# Designing a minibinder for a putative thioredoxin

The target is a putative thioredoxin from Alteromonadales, and the sequence used may be a single domain of it. The site combines a largely nonpolar helical surface with neighboring loops.

Target sequence: MRKILTMLLLSLSVCVLSACKEEIVAIDKVAPSLAAVDLQGQQVDFHDYPESVKYLFFWSINCGGCLAELPMLEQLSQQYQSTLSIVSINVDTDIVALQTLAKKYGLSFRMLQDQLQITQERYRIIGTPTAFIIDKQGIIREAFQGMMSHAALRDFIETALNKYSNVEIESKDF

Starting binder, 72 residues: MKKTLKELFKEFLKENPDKEIKIDLGNGESIPMNEDFLKDFTDEQFEMFVDLLEDFGVDVSDFESFLEWLNQ

The two are predicted to dock like this:
Amino acid sequence: MRKILTMLLLSLSVCVLSACKEEIVAIDKVAPSLAAVDLQGQQVDFHDYPESVKYLFFWSINCGGCLAELPMLEQLSQQYQSTLSIVSINVDTDIVALQTLAKKYGLSFRMLQDQLQITQERYRIIGTPTAFIIDKQGIIREAFQGMMSHAALRDFIETALNKYSNVEIESKDF
Amino acid sequence: MKKTLKELFKEFLKENPDKEIKIDLGNGESIPMNEDFLKDFTDEQFEMFVDLLEDFGVDVSDFESFLEWLNQ
């Protein structure tokens, strides 16, 4: 009786641990797949950006710090078009509002809507903004939670490009 | 020649060095909106930020309303 109960409890624990391991986001692990859609309703994944370092950015329209970062993200997206792909994941869902925002401000970086909240669950998002650096092989190399100043954001992205893009980034214009 | 919200905020910080103005990150953390933070914005980038806030329902019609929002 006790040995059978102990085996059942161990079996349950192993199943739970295996499920957690499959969904854990960690440095130097393969980034979970995206389950978000672009503003045209099309699924996007990291296969679409094989030649670039990805800046995966989780944000909310009700997050003042997120909104403060958008102008610098647009500037960096334009400056580093060949080596950087900014992929933003909006966590609060009104695709019409996102379409309007992208059009009004001419935002050129990718805006994805996490309609079913699956992507933010996979990445274990507990607050916004939250960002990840994903290398050309789809491996998470850096993670940061919270807002950065524009100078800190630029430094974070440029350092990542220098490490992971195989292109030397010059910082002369600071 | 009206002063912009950025200019008014710079004057406020200069006149009130002991006041803490922060942007709440939503996880119990915050980042200060001090003079060093504002130096990172071009005037155009700061106006975009203000316009984004207004589009999502923040009252930015006058400086006092904007400041009240920042102090939440």

Every structure and every effect on binding described here comes from computation, not from experiment. Each variant is made from the best design so far, called the incumbent, and compared with it.

## L25Q

Binder Leu25 sits in a loop against target Gly146 and Met147. Would you expect L25Q to loosen the binder's hold?

Result: No, the predicted hold is far tighter, and this variant becomes the incumbent. Gln25 hydrogen-bonds to the backbone of target Met147 through both its side chain and its own backbone, while binder Asn27 gains a bond to the backbone of target Gln145. This exposed backbone probably suits a polar partner better than leucine.

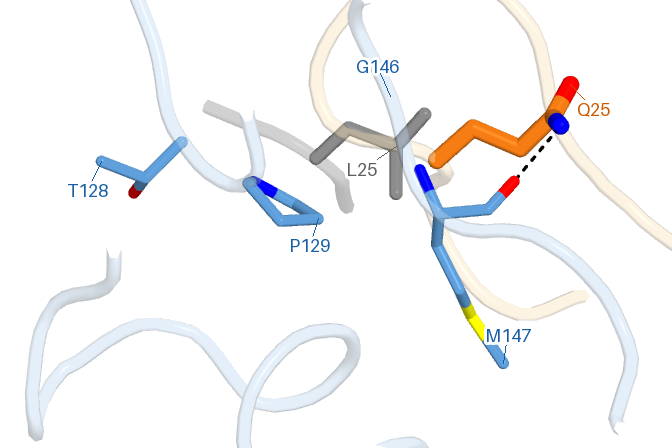
L25Q beside target Gly146 and Met147, with the old side chain gray, the new one orange and target residues blue. Throughout, dashed lines are the polar contacts of just the one model drawn; the text follows the consensus of the predictions, so the two can differ.

## D51S and F56A

In binder helix 3, Asp51 contacts target Tyr105, and Phe56 touches target Ile61, Leu67 and Leu101. Would D51S with F56A tighten or loosen the modelled grip?

Result: Tighten it, by prediction, and both mutations are carried forward. Ser51 adds a hydrogen bond to target Tyr105, while Ala56 reaches only target Ile61. Shedding a charge or a bulky ring may help the helix settle, but neither mutation can be credited alone.

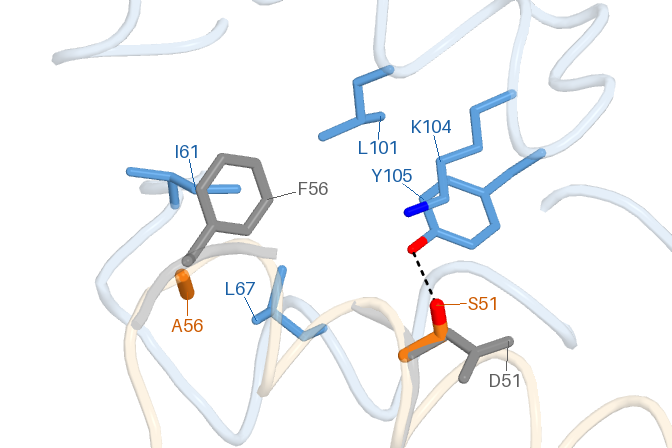
D51S and F56A with target Ile61, Leu67, Leu101, Lys104 and Tyr105.

## Q45Y

Gln45, in binder helix 3, rests on target Pro71 and hydrogen-bonds to target Gln75. Is the Q45Y variant predicted to be a stronger or weaker binder than the incumbent?

Result: Weaker, as modelled. Tyr45 keeps those contacts and adds target Met72 and His150, but binder Gln25 and Asn27 lose bonds to the target backbone. The ring may shift the binder at that loop's expense.

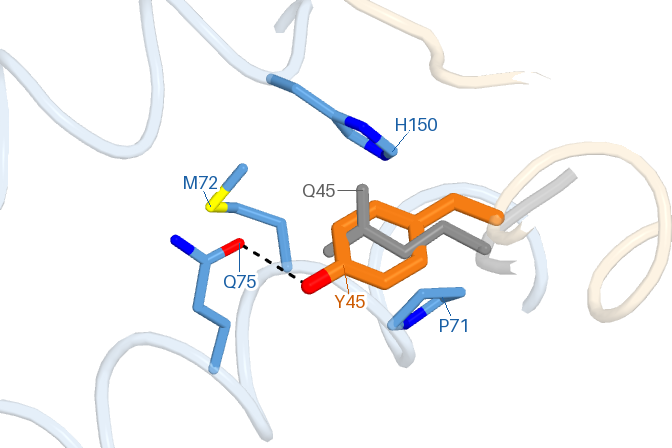
Q45Y among target Pro71, Met72, Gln75 and His150.

## N27S

Binder loop residue Asn27 touches target Gln145 and Gly146, bonding to the former's backbone. Would you expect N27S to loosen the hold?

Result: Yes, the computed hold loosens. Ser27 only grazes the target, and binder Gln25 loses its main-chain bond with target Met147. Serine may be too short to brace the loop as asparagine does.

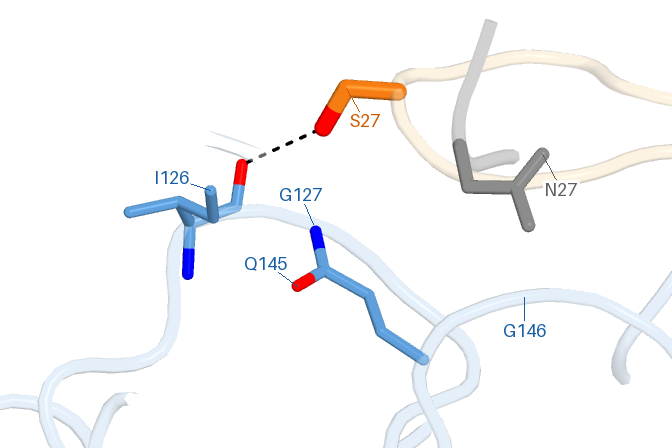
N27S near target Ile126, Gly127, Gln145 and Gly146.

## D40E

Asp40, in binder helix 2, hydrogen-bonds with target His150 and the backbone of Ala151. Would D40E tighten or loosen the predicted grip?

Result: Neither, likely, so the incumbent stays. Glu40 bonds to the backbones of both target residues, while binder Ile31 and Phe37 lose touch with target Ser149. Either acid seems to suit this spot, plausibly because the start of a helix offers free backbone NH groups.

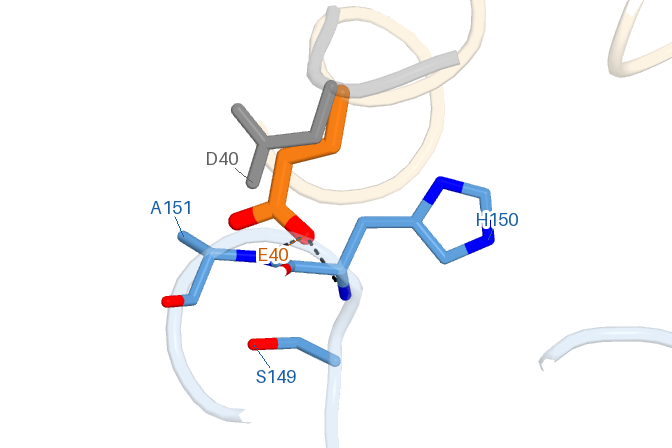
D40E beside target Ser149, His150 and Ala151.

## D24I

Asp24, in binder strand 1, only brushes target Gly65 and Met147. Should the D24I variant be a stronger or weaker binder in the model?

Result: Weaker, by prediction. Ile24 also makes little contact. Binder Gly26 gains a backbone bond with target Thr128, but binder Gln25 and Asn27 lose bonds, so the branched side chain may act by repositioning the adjacent loop.

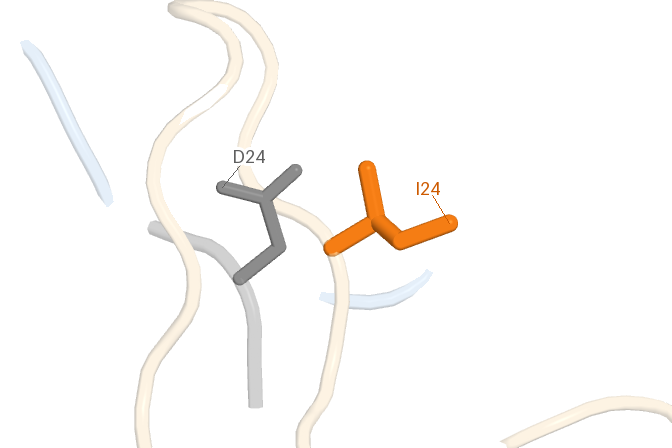
D24I, with no target residue near enough to be drawn.

## F37H

Phe37, in binder helix 2, lies against target Met147 and Ser149. Would you expect F37H to loosen the hold?

Result: Yes, it is predicted to loosen. His37 scarcely reaches target Met147, and the side chains of binder Gln25 and Asn27 lose their bonds to the target backbone. A smaller, more polar ring probably covers the methionine less well.

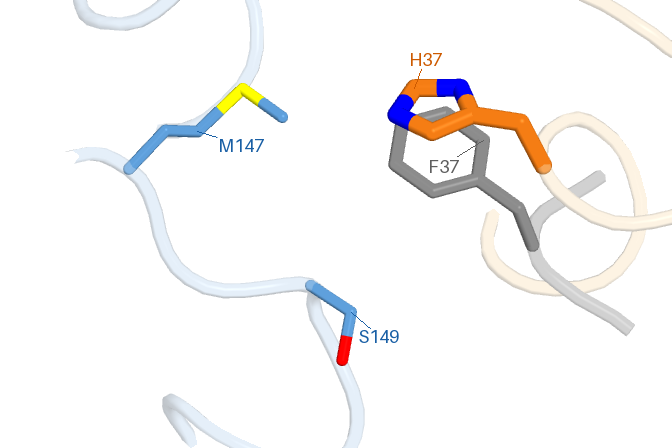
F37H with target Met147 and Ser149.

## M48W and L52A

In binder helix 3, Met48 touches target Leu70, Pro71, Tyr105 and Leu107, while Leu52 meets target Leu67, Leu70, Leu101 and Tyr105. Would M48W with L52A tighten or loosen the modelled grip?

Result: Loosen it greatly, by prediction. Trp48 keeps methionine's partners, but Ala52 loses target Leu70 and Leu101, and binder Ala56 leaves target Ile61. Crowding at one position and a hollow at the other could both contribute.

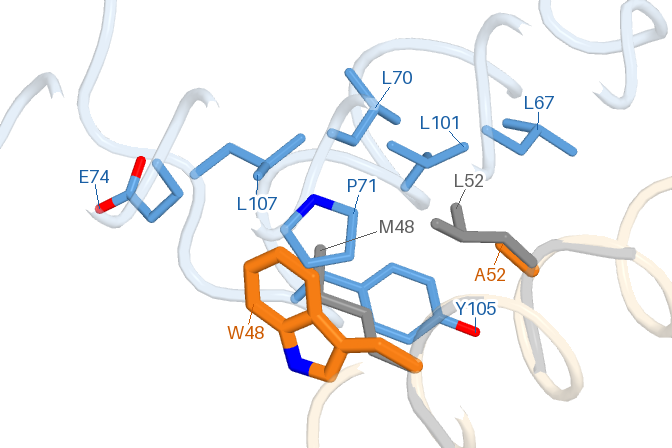
M48W and L52A against target Leu67, Leu70, Pro71, Leu101, Tyr105 and Leu107.

## M48W

Binder Met48 nestles among target Leu70, Pro71, Tyr105 and Leu107. With Leu52 left in place, is the M48W variant a stronger or weaker predicted binder than the incumbent?

Result: Far weaker, as computed. Trp48 loses target Leu70 and touches Glu74 instead, suggesting that the rigid ring cannot settle where flexible methionine does. This mutation is enough for a large penalty, which leaves the separate effect of L52A unknown.

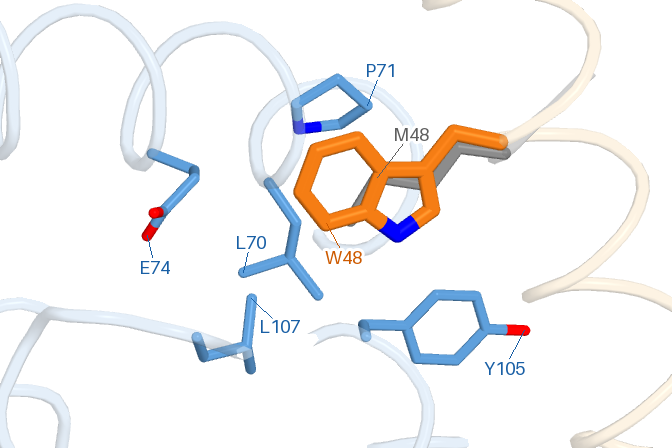
M48W among target Leu70, Pro71, Glu74, Tyr105 and Leu107.

## Q45L

Binder Gln45 contacts target Pro71 and offers its amide to target Gln75. Would you expect Q45L to loosen the hold?

Result: Yes, the modelled hold loosens. Leu45 touches target Pro71, Met72 and His150 but cannot hydrogen-bond to Gln75. Binder Gln25 and Asn27 lose bonds, as they do with tyrosine here. Since tyrosine keeps the Gln75 bond and also fares worse, that bond is unlikely to be the whole explanation.

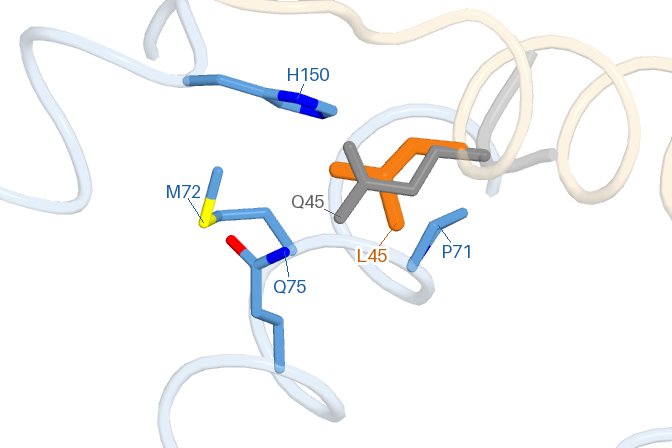
Q45L beside target Pro71, Met72, Gln75 and His150.

## N27A

Binder Asn27 lies along target Gln145 and Gly146, with its amide bonded to the backbone. Would N27A tighten or loosen the predicted grip?

Result: Loosen it, in the model. Ala27 touches target Gly127 instead, and binder Gln25 loses its main-chain bond with target Met147. Together with the serine variant, this suggests that the amide helps position the loop.

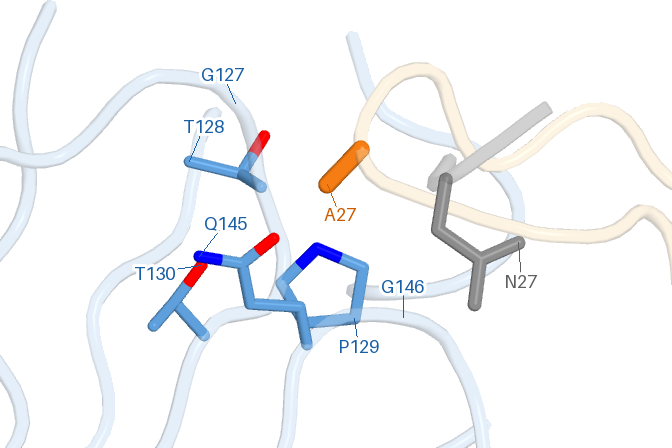
N27A near target Gly127, Thr128, Gln145 and Gly146.

## F41Y and F49L

Binder Phe41, in a loop, touches target His150, and Phe49, in helix 3, covers target Leu67 and Ala68. Is the variant with F41Y and F49L expected to bind more strongly or more weakly?

Result: Neither, it is predicted to be about on par, and it is not kept. Tyr41 hydrogen-bonds to target His150 and the backbone of Ala68, while Leu49 keeps phenylalanine's partners. Binder Asn27 loses its bond to target Gln145, so gains and losses may cancel.

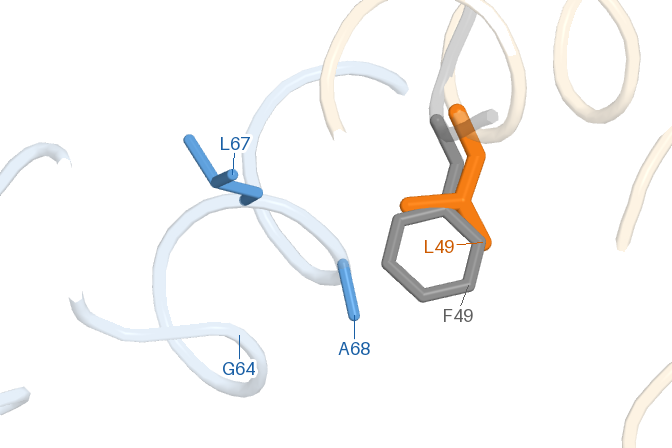
F49L with target Gly64, Leu67 and Ala68.

## G26R and L52F

Binder loop residue Gly26 skims target Thr128 and Gln145, while Leu52 sits among target Leu67, Leu70, Leu101 and Tyr105. Would you expect G26R with L52F to loosen the hold?

Result: Yes, the computed hold loosens. Arg26 forms a backbone bond with target Thr128, and Phe52 adds target Pro71 but loses its backbone bond to Tyr105. Binder Gln25 and Asn27 also lose bonds. Either a less flexible loop or a crowded helix could be responsible.

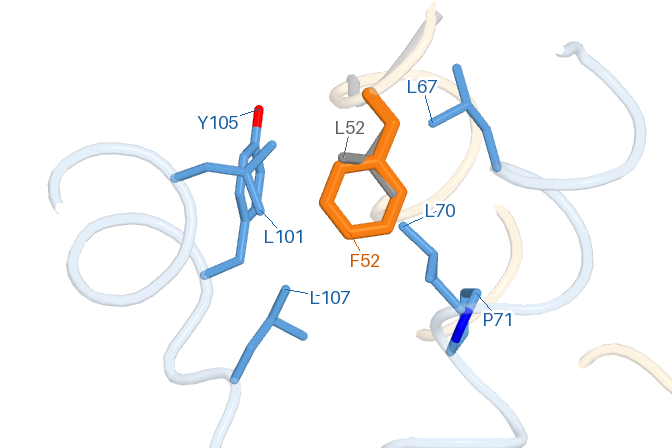
L52F among target Leu67, Leu70, Pro71, Leu101, Tyr105 and Leu107.

## S51A

Binder Ser51 hydrogen-bonds to target Tyr105 through both its hydroxyl and its backbone. Would S51A tighten or loosen the modelled grip?

Result: Neither, likely, and serine stays. Ala51 loses the hydroxyl's bond but keeps the backbone bond and the contact with the tyrosine. The earlier gain from D51S with F56A therefore probably owes little to that hydroxyl.

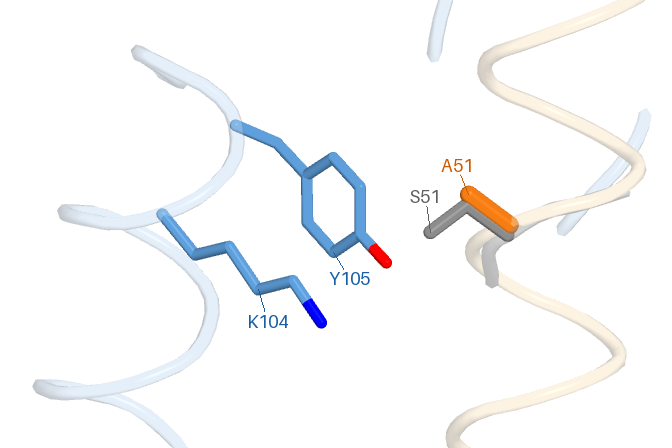
S51A beside target Lys104 and Tyr105.

## D24N and Q45H

Binder Asp24 makes glancing contact with target Gly65 and Met147, and binder Gln45 engages target Pro71 and Gln75. Is the variant with D24N and Q45H a stronger or weaker predicted binder?

Result: Neither, it is modelled as roughly level, and the incumbent stands. Asn24 makes backbone bonds with target Gly64 and Gly65. His45 keeps the bond to target Gln75 and adds Met72 and His150. These gains may offset bonds lost by binder Gln25 and Asn27, though the two mutations' effects cannot be separated.

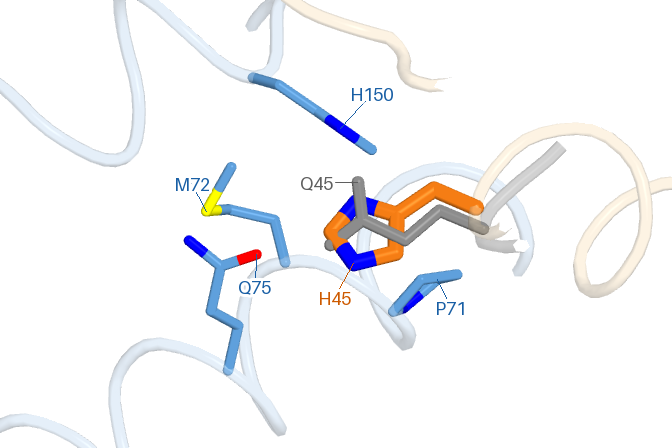
Q45H with target Pro71, Met72, Gln75 and His150.

## Q25R

Binder Gln25 touches target Gly146 and Met147 and bonds to the latter's backbone. Would you expect Q25R to loosen the hold?

Result: No, the predicted hold is about unchanged, and glutamine stays. Arg25 preserves the hydrogen bonds to target Met147 and touches Phe144 in place of Gly146. A long side chain that donates hydrogen bonds seems to serve whether neutral or positive.

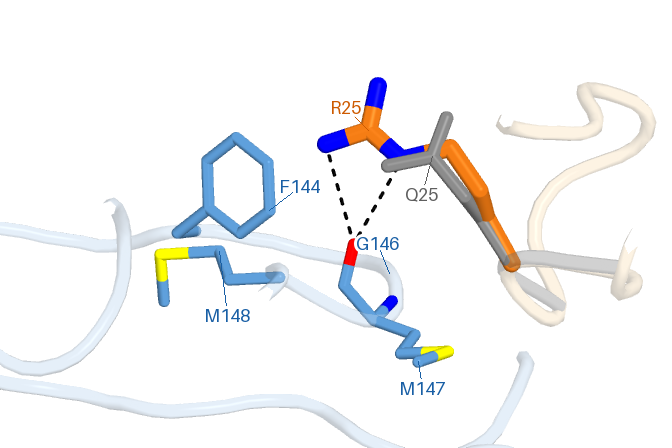
Q25R near target Phe144, Gly146, Met147 and Met148.

## Q25E

The amide of binder Gln25, bonded to the backbone of target Met147, can both donate and accept hydrogen bonds. Would Q25E tighten or loosen the computed grip?

Result: Loosen it, by prediction. Glu25 keeps a side-chain bond to target Met147 but loses the main-chain one, and binder Asn27 loses its bond to target Gln145. A carboxylate can only accept, which may force a less favorable loop arrangement.

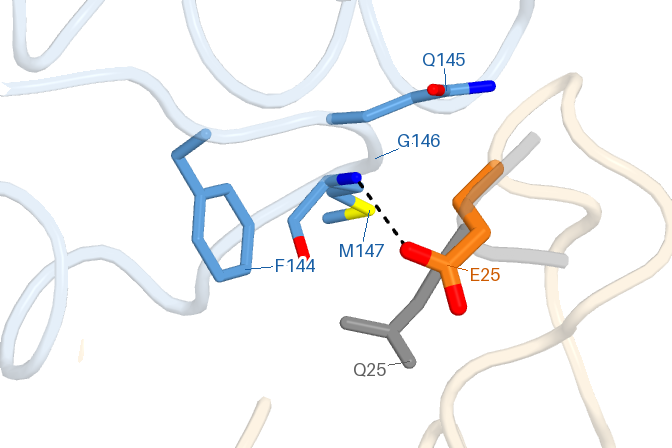
Q25E beside target Phe144, Gln145, Gly146 and Met147.

## D62H

Binder Asp62 lies in a loop with no lasting contact with the target. Is the D62H variant predicted to be a stronger or weaker binder than the incumbent?

Result: Stronger, as modelled, and it becomes the incumbent. His62 makes no consistent contact either. Elsewhere, binder Ile23, Gly26 and Asp40 gain contacts with target Gly64, Gln145 and Ser149 respectively, while binder Gln25 loses its side-chain bond to target Met147. These shifts do not clearly explain the improvement.

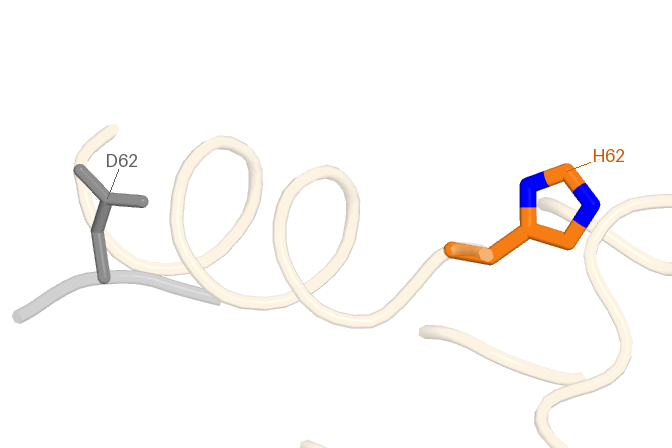
D62H, with the old binder laid onto the new pose and no target residue near enough to be drawn.

## The final design

The best design carries L25Q, D51S, F56A and D62H. It is predicted to bind far better than the start, and its interface is modelled with confidence.

Final sequence: MKKTLKELFKEFLKENPDKEIKIDQGNGESIPMNEDFLKDFTDEQFEMFVSLLEDAGVDVSHFESFLEWLNQ

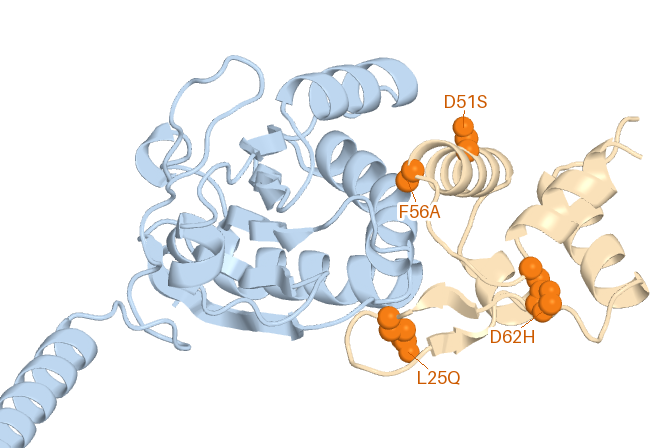
The final complex, with the target pale blue, the binder pale orange and side chains that differ from the start as orange spheres.

## What does this target want from a binder?

Along target Gln145 to Met147, the predictions favor a binder loop that hydrogen-bonds to backbone. Glutamine or arginine at binder position 25 does better than leucine or glutamate. Asparagine at 27 beats serine and alanine, although its own bond is absent from the final model. Nearby, binder Phe37 covers target Met147 better than histidine does, and either acid at position 40 suits the backbone of target His150 and Ala151.

On the nonpolar patch around target Leu67, Pro71 and Tyr105, the predictions favor hydrophobic side chains that fit without crowding, as binder Met48, Phe49 and Leu52 appear to do. Small residues at 51 and 56 are favored as a pair, and glutamine at 45 serves well opposite target Gln75.

The predictions argue most strongly against tryptophan at binder position 48, and also against tyrosine or leucine at 45 and isoleucine at 24. Extra local contacts often come with lost bonds in the binder's loop, and even a position outside the interface can matter, so each mutation is best judged across the whole complex.